Biochemist: A tryptophan sits on a helix in the site this antibody Fv faces. The target is a DUF3562 domain-containing protein from Mycobacteriaceae.

Target: MNDSTTGRGVGATERRLIEQLVDRLVDRFPGLDPVTVRWVVGEIHARYDGRPVREYIPLFVERHAFAELERLSATAETRAATA

Starting Fv: VH: QVHLVQSGSELKKPGASVKVSCKASGYTSTDYVIKWVRQAPGQGLEWMGWIYVKNGKPAYAQGFTGRFVFSLDTSVDTAFLEISSLKTEDTGIYYCATDDSENLYSGYFLPAEMGVWGRGTLVTVSS VL: QSVLTQPPSASGTPGQSVNISCSGSSSNIGRYPVYWYQQLPGTAPKLLIYRNNKRPSGVPDRFSGSKSDTSASLAISGLRSEDEADYYCATAASDLSHVLFGGGTKLTVL

Structure prediction before any mutation:
């Protein structure tokens, strides 16, 4: 099926892949609020705004988001352990 | 396309409760957040927190973890803010806001991006 | 709750330019996009600038935004009387748990 892309925005296929990524990361990081996970993914995804070649953007977003969520998860665990 | 419609102004006495509504229209999924912002008379914007429509789970800023409750009725796409044991300092305008998942690049799901705002609900608490 | 720092007021004459500053830290403004909201008297806030320097449809190009590692600036050129409003900056807190607002700047056009 053709993926419709505006000229400046995120196409439907890319949006769906990012939404699926968020769902997977929420499951992977159950100690983090799902909204926080959604916002980490969004922050990283927005760095690619305006890029002309977008095929691999969901993969790059996943890699960077995973690293950031590991950092936030470790901080939350340290905070809970010292409380 | 996405619209937030808030309930009308409220006049209350100290000790009463109030429930402000925020009806969302134009969304095709529940994967969005309703954000709440307060503005006391003559004051700036103050972050209160949010509620995630998909799971109904609220999060509150410090200072709003007691008498303030965010809730949902997803059957009518409406978020609510309830304030109990009202105090005169609760007087202000209460806004709901959300990111625009359709057109203002809200597909990036950014925390401080509030492309759509309700008109606000004035709550006046006076004896 | 952490607050971004803005001057409480700013002023200019029609046709001039004004800058409104927003001071934060490398952990918030330095990491996350900055947003500007315009609040005309008696109305809800409106998104004026998003992701540091982008304008929503309908916002004139005389409004522009910029940032450094610890601060952001809203520039308004060709001031008009209709620009008289309160202006708020916003960004995410460092842990992405909440949103930070500036205290607001009342712009007067003389």
């Amino acid at each position: 099926m053709n993926d419709s892309t505006t000229g400046r925005g995120v196409g439907a296929t890319e949006r769906r892949l990012i939404e699926q990524l968020v769902d997977r990361l929420v499951d992977r990081f159950p100690g983090l609020d799902p909204v926080t996970v959604r916002w980490v993914v969004g922050e990283i995804h927005a760095r690619y705004d305006g890029r002309p070649v977008r095929e691999y953007i969901p993969l790059f977003v996943e890699r960077h988001a995973f690293a950031e969520l590991e950092r936030l998860s470790a901080t939350a665990e340290t905070r809970a352990a010292t409380a | 396309q996405v619209h937030l419609v808030q309930s009308g102004s409220e006049l209350k006495k100290p000790g009463a409760s109030v429930k402000v509504s925020c009806k969302a229209s134009g969304y095709t999924s529940t994967d969005y957040v309703i954000k709440w912002v307060r503005q006391a008379p003559g004051q700036g914007l103050e972050w209160m927190g949010w509620i995630y429509v998909k799971n109904g789970k609220p999060a509150y800023a410090q200072g709003f973890t007691g008498r303030f409750v965010f809730s949902l009725d997803t059957s009518v796409d409406t978020a609510f803010l309830e304030i109990s044991s009202l105090k005169t300092e609760d007087t202000g305008i209460y806004y709901c806001a959300t990111d625009d998942s359709e057109n203002l690049y809200s597909g990036y799901f950014l925390p401080a991006e509030m492309g759509v705002w309700g008109r606000g609900t004035l709550v006046t608490v006076s004896s | 709750q952490s607050v971004l720092t803005q001057p409480p007021s700013a002023s200019g004459t029609p046709g001039q330019s004004v800058n409104i500053s927003c001071s934060g830290s490398s952990s918030n403004i330095g990491r996350y996009p900055v947003y500007w909201y315009q609040q005309l008297p008696g109305t809800a806030p409106k998104l004026l600038i998003y992701r540091n320097n982008k304008r929503p449809s309908g916002v004139p190009d005389r409004f522009s935004g910029s940032k450094s590692d610890t601060s952001a600036s809203l520039a308004i050129s060709g001031l008009r009387s209709e620009d008289e409003a309160d202006y708020y900056c916003a960004t995410a807190a460092s842990d992405l748990s909440h949103v930070l607002f500036g205290g607001g700047t009342k712009l007067t056009v003389l």

What surrounds that tryptophan?

Structural biologist: All structures and binding changes here are computed, not measured. Numbering runs sequentially along each chain; antibody residues are marked heavy or light, and the rest are the target's. The tryptophan, W39, meets heavy W50, heavy P111 and light L96. Around it, heavy D31 forms a salt bridge with R38, light R31 with E68, and light R51 with D49.

Biochemist: What does light D95H do?

Structural biologist: Light D95, in CDR-L3, only grazes T36 and L72. The substitution is predicted to destabilize the complex. Histidine lies against V40 and E43, but light L96 loses V40, light P33 loses E43 and heavy V33 loses V35. The ring may gain its contacts by displacing others.

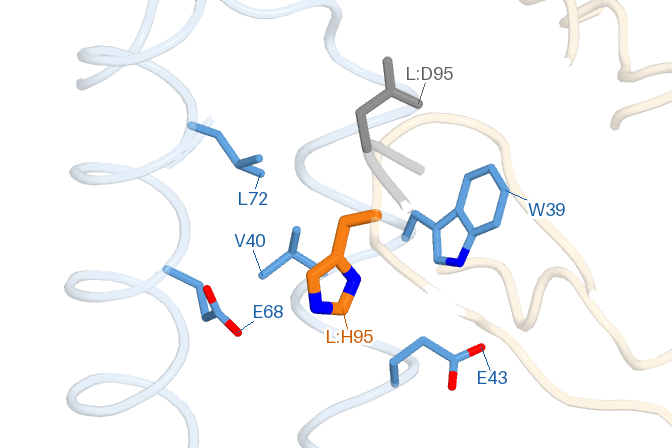
Light D95H, with the old side chain gray, the new one orange, and target W39, V40, E43, E68 and L72 blue. These views use one predicted model apiece and draw its polar contacts as dashes; only those that persist from model to model count as bonds in the text.

Biochemist: And light S94T, next door?

Structural biologist: Light S94 brushes R71. Predicted stability is essentially unchanged, so serine stays. Threonine brushes R71 too, and its extra methyl apparently finds little to do.

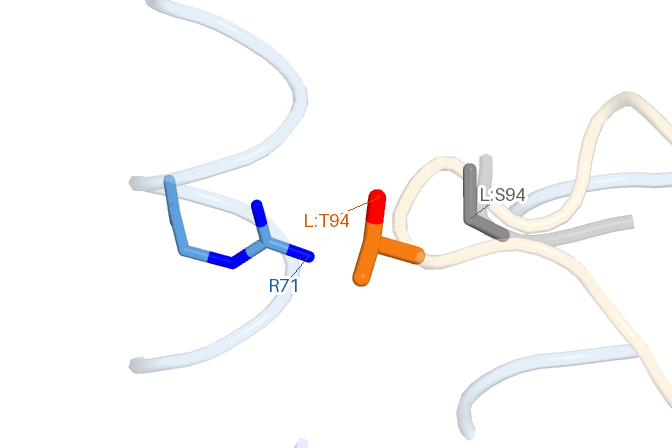
Light S94T beside target R71.

Biochemist: What about light L96P?

Structural biologist: That leucine rests on W39 and V40. Proline is predicted to destabilize the complex. It keeps only a faint contact with W39, probably because it lacks leucine's reach into this hydrophobic patch.

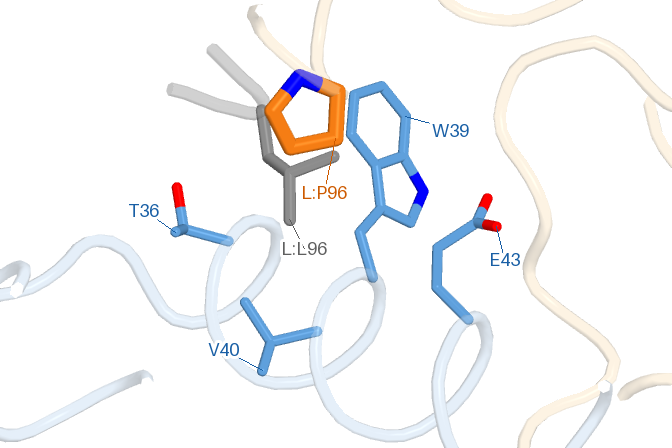
Light L96P with target T36, W39, V40 and E43.

Biochemist: How does heavy Y52L/G107T fare?

Structural biologist: Heavy Y52, in CDR-H2, covers V35, while heavy G107, in CDR-H3, has no consistent partner. The pair is predicted to destabilize the complex. The variant cannot be placed reliably on the target, so contacts offer no explanation.

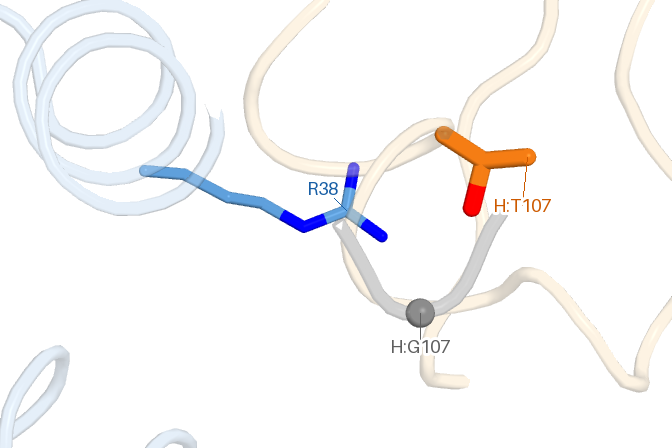
Heavy G107T near target R38, with the variant overlaid on the earlier pose.

Biochemist: And light R51N/L96G?

Structural biologist: Light R51, in CDR-L2, pairs with D49, and light L96 contacts W39 and V40. This variant is predicted to destabilize the complex, and its pose is uncertain. Removing either the charge or the hydrophobic side chain could be responsible.

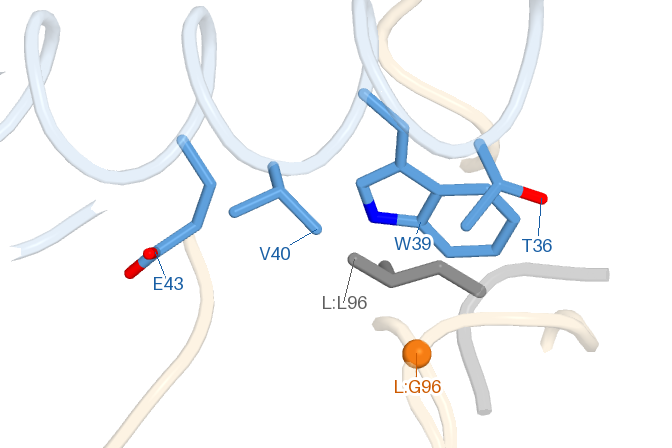
Light L96G with target T36, W39, V40 and E43.

Biochemist: What happens with heavy L110I?

Structural biologist: Heavy L110, in CDR-H3, lies against G42 and E43. Isoleucine is predicted to stabilize the complex, and this variant becomes the running best. The new side chain only skims W39, G42, E43 and A46, but the pose shifts. Heavy G107 gains a backbone hydrogen bond to R38, light R31 settles against R71, and light Y32 trades E43 packing for a hydrogen bond to R71. Branching nearer the backbone may reseat the antibody on the helix, with the benefit arising elsewhere.

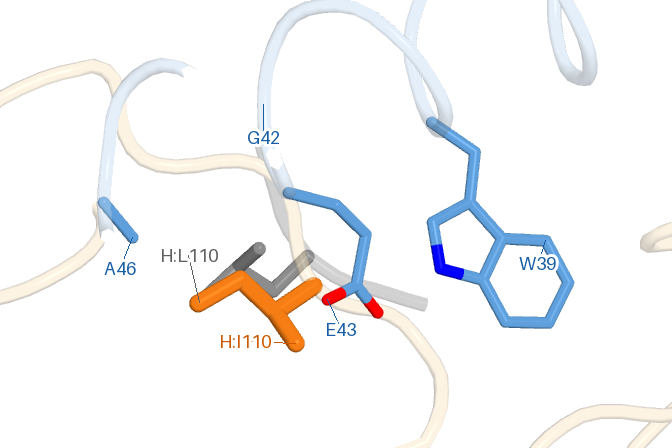
Heavy L110I with target W39, G42, E43 and A46.

Biochemist: On that background, what does heavy S106H/light D95E do?

Structural biologist: Heavy S106 lightly contacts T6, V10, R15 and H45, and light D95 now forms a salt bridge with R79. Together the substitutions are predicted to destabilize the complex greatly. Histidine meets R8 and V10, but glutamate has no lasting partner and light L96 leaves W39. The bridge may need aspartate's shorter length, though either substitution could carry the cost.

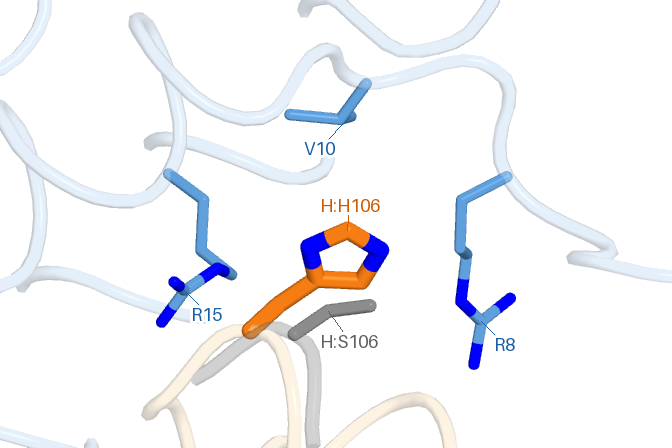
Heavy S106H with target R8, V10 and R15, the old binder overlaid on the new pose.

Biochemist: And heavy S106G alone?

Structural biologist: It removes the same loosely engaged serine side chain, and a large destabilization is predicted. Glycine grazes R15, I18 and E19 in a shifted pose. Heavy D31 loses its bridge to R38, and R71 loses its packing with light R31 and its hydrogen bond with light Y32. Serine probably helps hold a loop shape that flexible glycine relaxes.

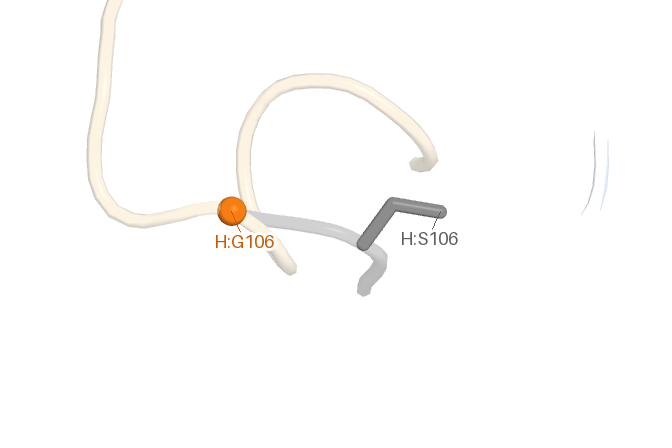
Heavy S106G, the old binder overlaid on the new pose, with no target residue close enough to draw.

Biochemist: What about heavy N103I/Y105P?

Structural biologist: In CDR-H3, heavy N103 just reaches R8, and heavy Y105 makes a backbone hydrogen bond to R15. The variant is predicted to destabilize the complex severely. The pose moves, and neither new residue holds a target contact. Proline may distort the backbone, but its effect cannot be separated from isoleucine's.

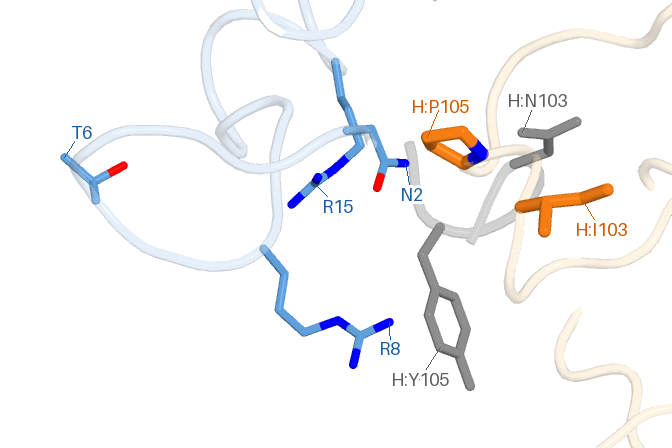
Heavy N103I/Y105P with target N2, T6, R8 and R15.

Biochemist: How does heavy N103W compare with the running best?

Structural biologist: The asparagine has only that marginal contact with R8, yet tryptophan is predicted to destabilize the complex strongly. It lies against R8, and light L96 gains L72, so the contacts don't explain the loss.

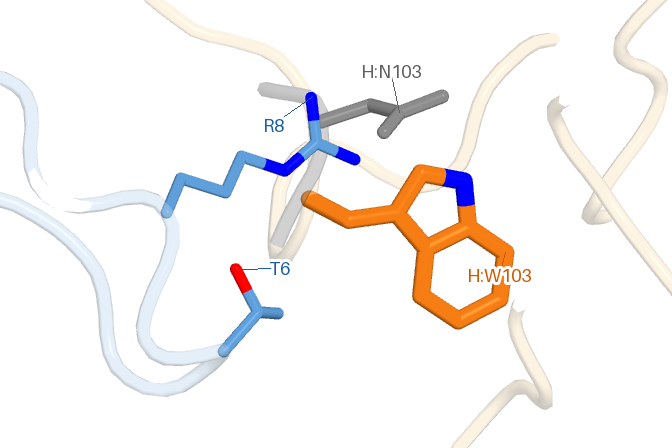
Heavy N103W beside target T6 and R8.

Biochemist: And heavy Y105D/light R31D?

Structural biologist: Heavy Y105 has its backbone bond to R15. Light R31, in CDR-L1, bridges to E68 and leans on R71 despite their like charges. The prediction is a large destabilization. In a shifted pose, heavy D105 meets R8, light D31 disengages, and light Y32 loses its hydrogen bonds to E68 and R71. A new bridge from light K54 to D49 does not compensate. Repulsion between light D31 and E68 may contribute, though neither substitution is isolated.

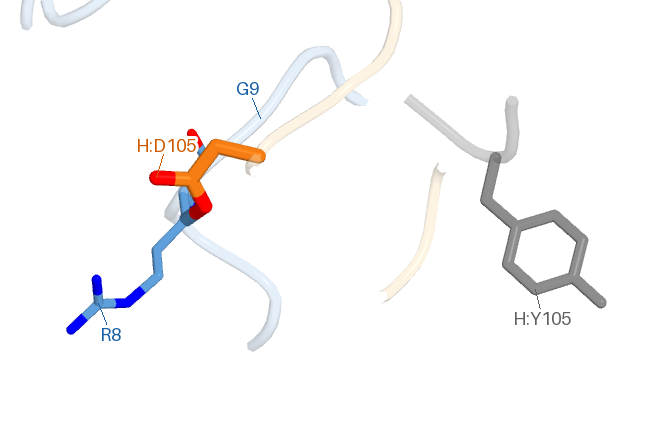
Heavy Y105D with target R8 and G9, the old binder overlaid on the new pose.

Biochemist: What comes of light Y32G/D95E?

Structural biologist: Light Y32 hydrogen-bonds to E68 and R71, while light D95 pairs with R79. Replacing both is predicted to destabilize the complex sharply. No dependable pose emerges, so I can only suspect the missing tyrosine hydroxyl and ring, a disturbed salt bridge, or both.

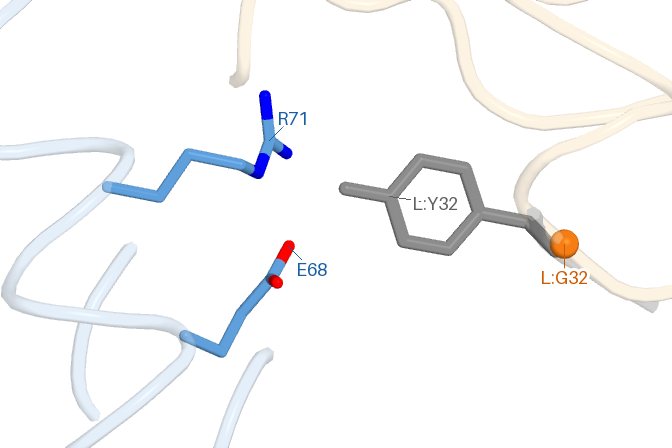
Light Y32G with target E68 and R71, the variant overlaid on the earlier pose.

Biochemist: And heavy G107L/light R31V?

Structural biologist: The glycine makes a backbone hydrogen bond to R38, and the arginine engages E68 and R71. This pair is predicted to destabilize the complex greatly. The antibody shifts, with leucine against R15 and I18 and valine just reaching R47. Light Y32 loses its bond to R71, and light A92 leaves W39. Added bulk in CDR-H3 or lost charge in CDR-L1 could be pulling the interface out of register.

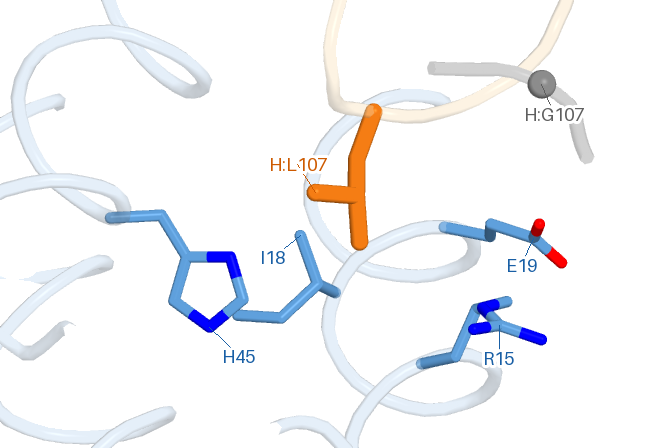
Heavy G107L with target R15, I18, E19 and H45, the old binder overlaid on the new pose.

Biochemist: What does heavy N103F do?

Structural biologist: Again the asparagine starts out grazing R8. Phenylalanine is predicted to destabilize the complex severely. It also grazes R8, but light Y32 loses its hydrogen bond to E68, and light S94 its backbone bond to R71. Every variant with a larger hydrophobic residue here fares badly, suggesting that the small polar asparagine supports the loop's conformation.

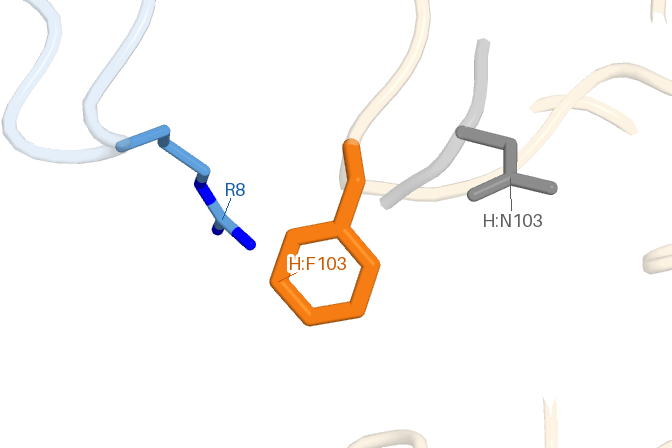
Heavy N103F beside target R8.

Biochemist: What about heavy A112S/light P33H?

Structural biologist: Heavy A112, in CDR-H3, brushes W39, and light P33, in CDR-L1, rests on E43. The pair is predicted to stabilize the complex, and both join the running best. Serine still only brushes W39, while histidine lies against E43 and A46 and makes side-chain and backbone hydrogen bonds to E43. Light Y32 regains E43, and light R31 gains a backbone bond to R47, though its R71 packing goes, as does heavy G107's bond to R38. A hydrogen-bond donor plausibly suits E43 better than proline does, but serine may share the credit.

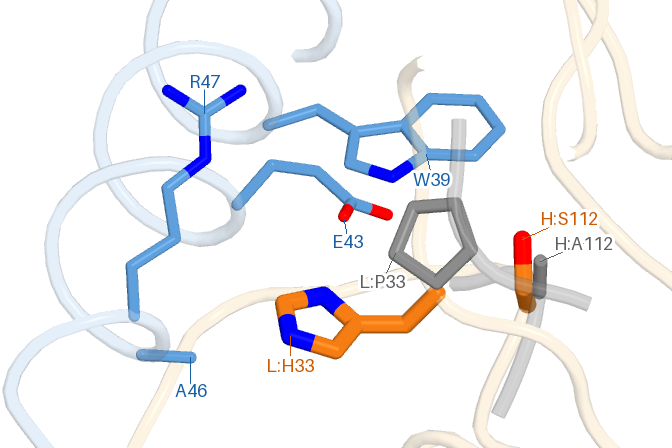
Heavy A112S/light P33H with target W39, E43, A46 and R47.

Biochemist: And heavy K57Y/E102D?

Structural biologist: Neither heavy K57, in CDR-H2, nor heavy E102, in CDR-H3, has a regular target partner. Predicted stability stays about level, so neither substitution is kept. Tyrosine remains unengaged and aspartate skims G7. Heavy Y52 gains P34, while heavy Y108 exchanges A46 and D49 for I18 and R38, so gains and losses may cancel.

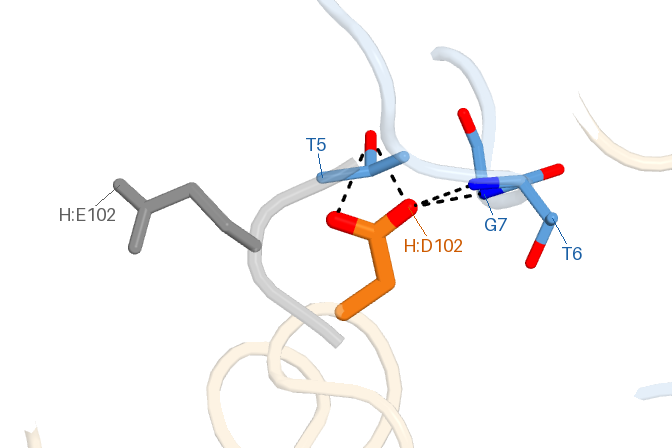
Heavy E102D with target T5, T6 and G7, the old binder overlaid on the new pose.

Biochemist: Which design is best overall?

Structural biologist: The one carrying heavy L110I/A112S and light P33H. Together these are predicted to stabilize the complex greatly relative to the start, with a confidently modelled interface.

Final Fv: VH: QVHLVQSGSELKKPGASVKVSCKASGYTSTDYVIKWVRQAPGQGLEWMGWIYVKNGKPAYAQGFTGRFVFSLDTSVDTAFLEISSLKTEDTGIYYCATDDSENLYSGYFIPSEMGVWGRGTLVTVSS VL: QSVLTQPPSASGTPGQSVNISCSGSSSNIGRYHVYWYQQLPGTAPKLLIYRNNKRPSGVPDRFSGSKSDTSASLAISGLRSEDEADYYCATAASDLSHVLFGGGTKLTVL

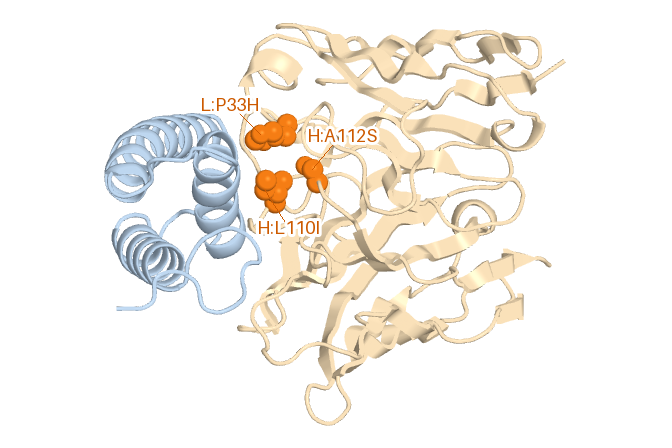
The final complex, with the target pale blue, the binder pale orange, and side chains that differ from the start as orange spheres.

Biochemist: So what does this target want from a binder?

Structural biologist: The predictions favor hydrophobic and aromatic cover for W39 and V35. Heavy W50, I110 and P111 and light A92, L96 and V99 surround the tryptophan, while heavy V33, Y52 and F109 cover the valine. Along the helix, they favor isoleucine over leucine at heavy 110 and, at least alongside heavy S112, a hydrogen-bonding histidine at light 33 facing E43.

Around that core, the modelled interface uses opposite charges: heavy D31 for R38, light R51 for D49 and light D95 for R79. Tyrosines add hydrogen bonds, from light Y32 to E68 and R71 and from heavy Y108 to D49.

The predictions disfavor shortening light L96, putting large hydrophobic residues at heavy 103, or placing glycine at heavy 106. Variants replacing light R31, Y32 or D95 also lose ground, though mostly in combination with other substitutions. A residue with little target contact can still matter, and new packing at the edge tends not to repay a disturbance of the established interface.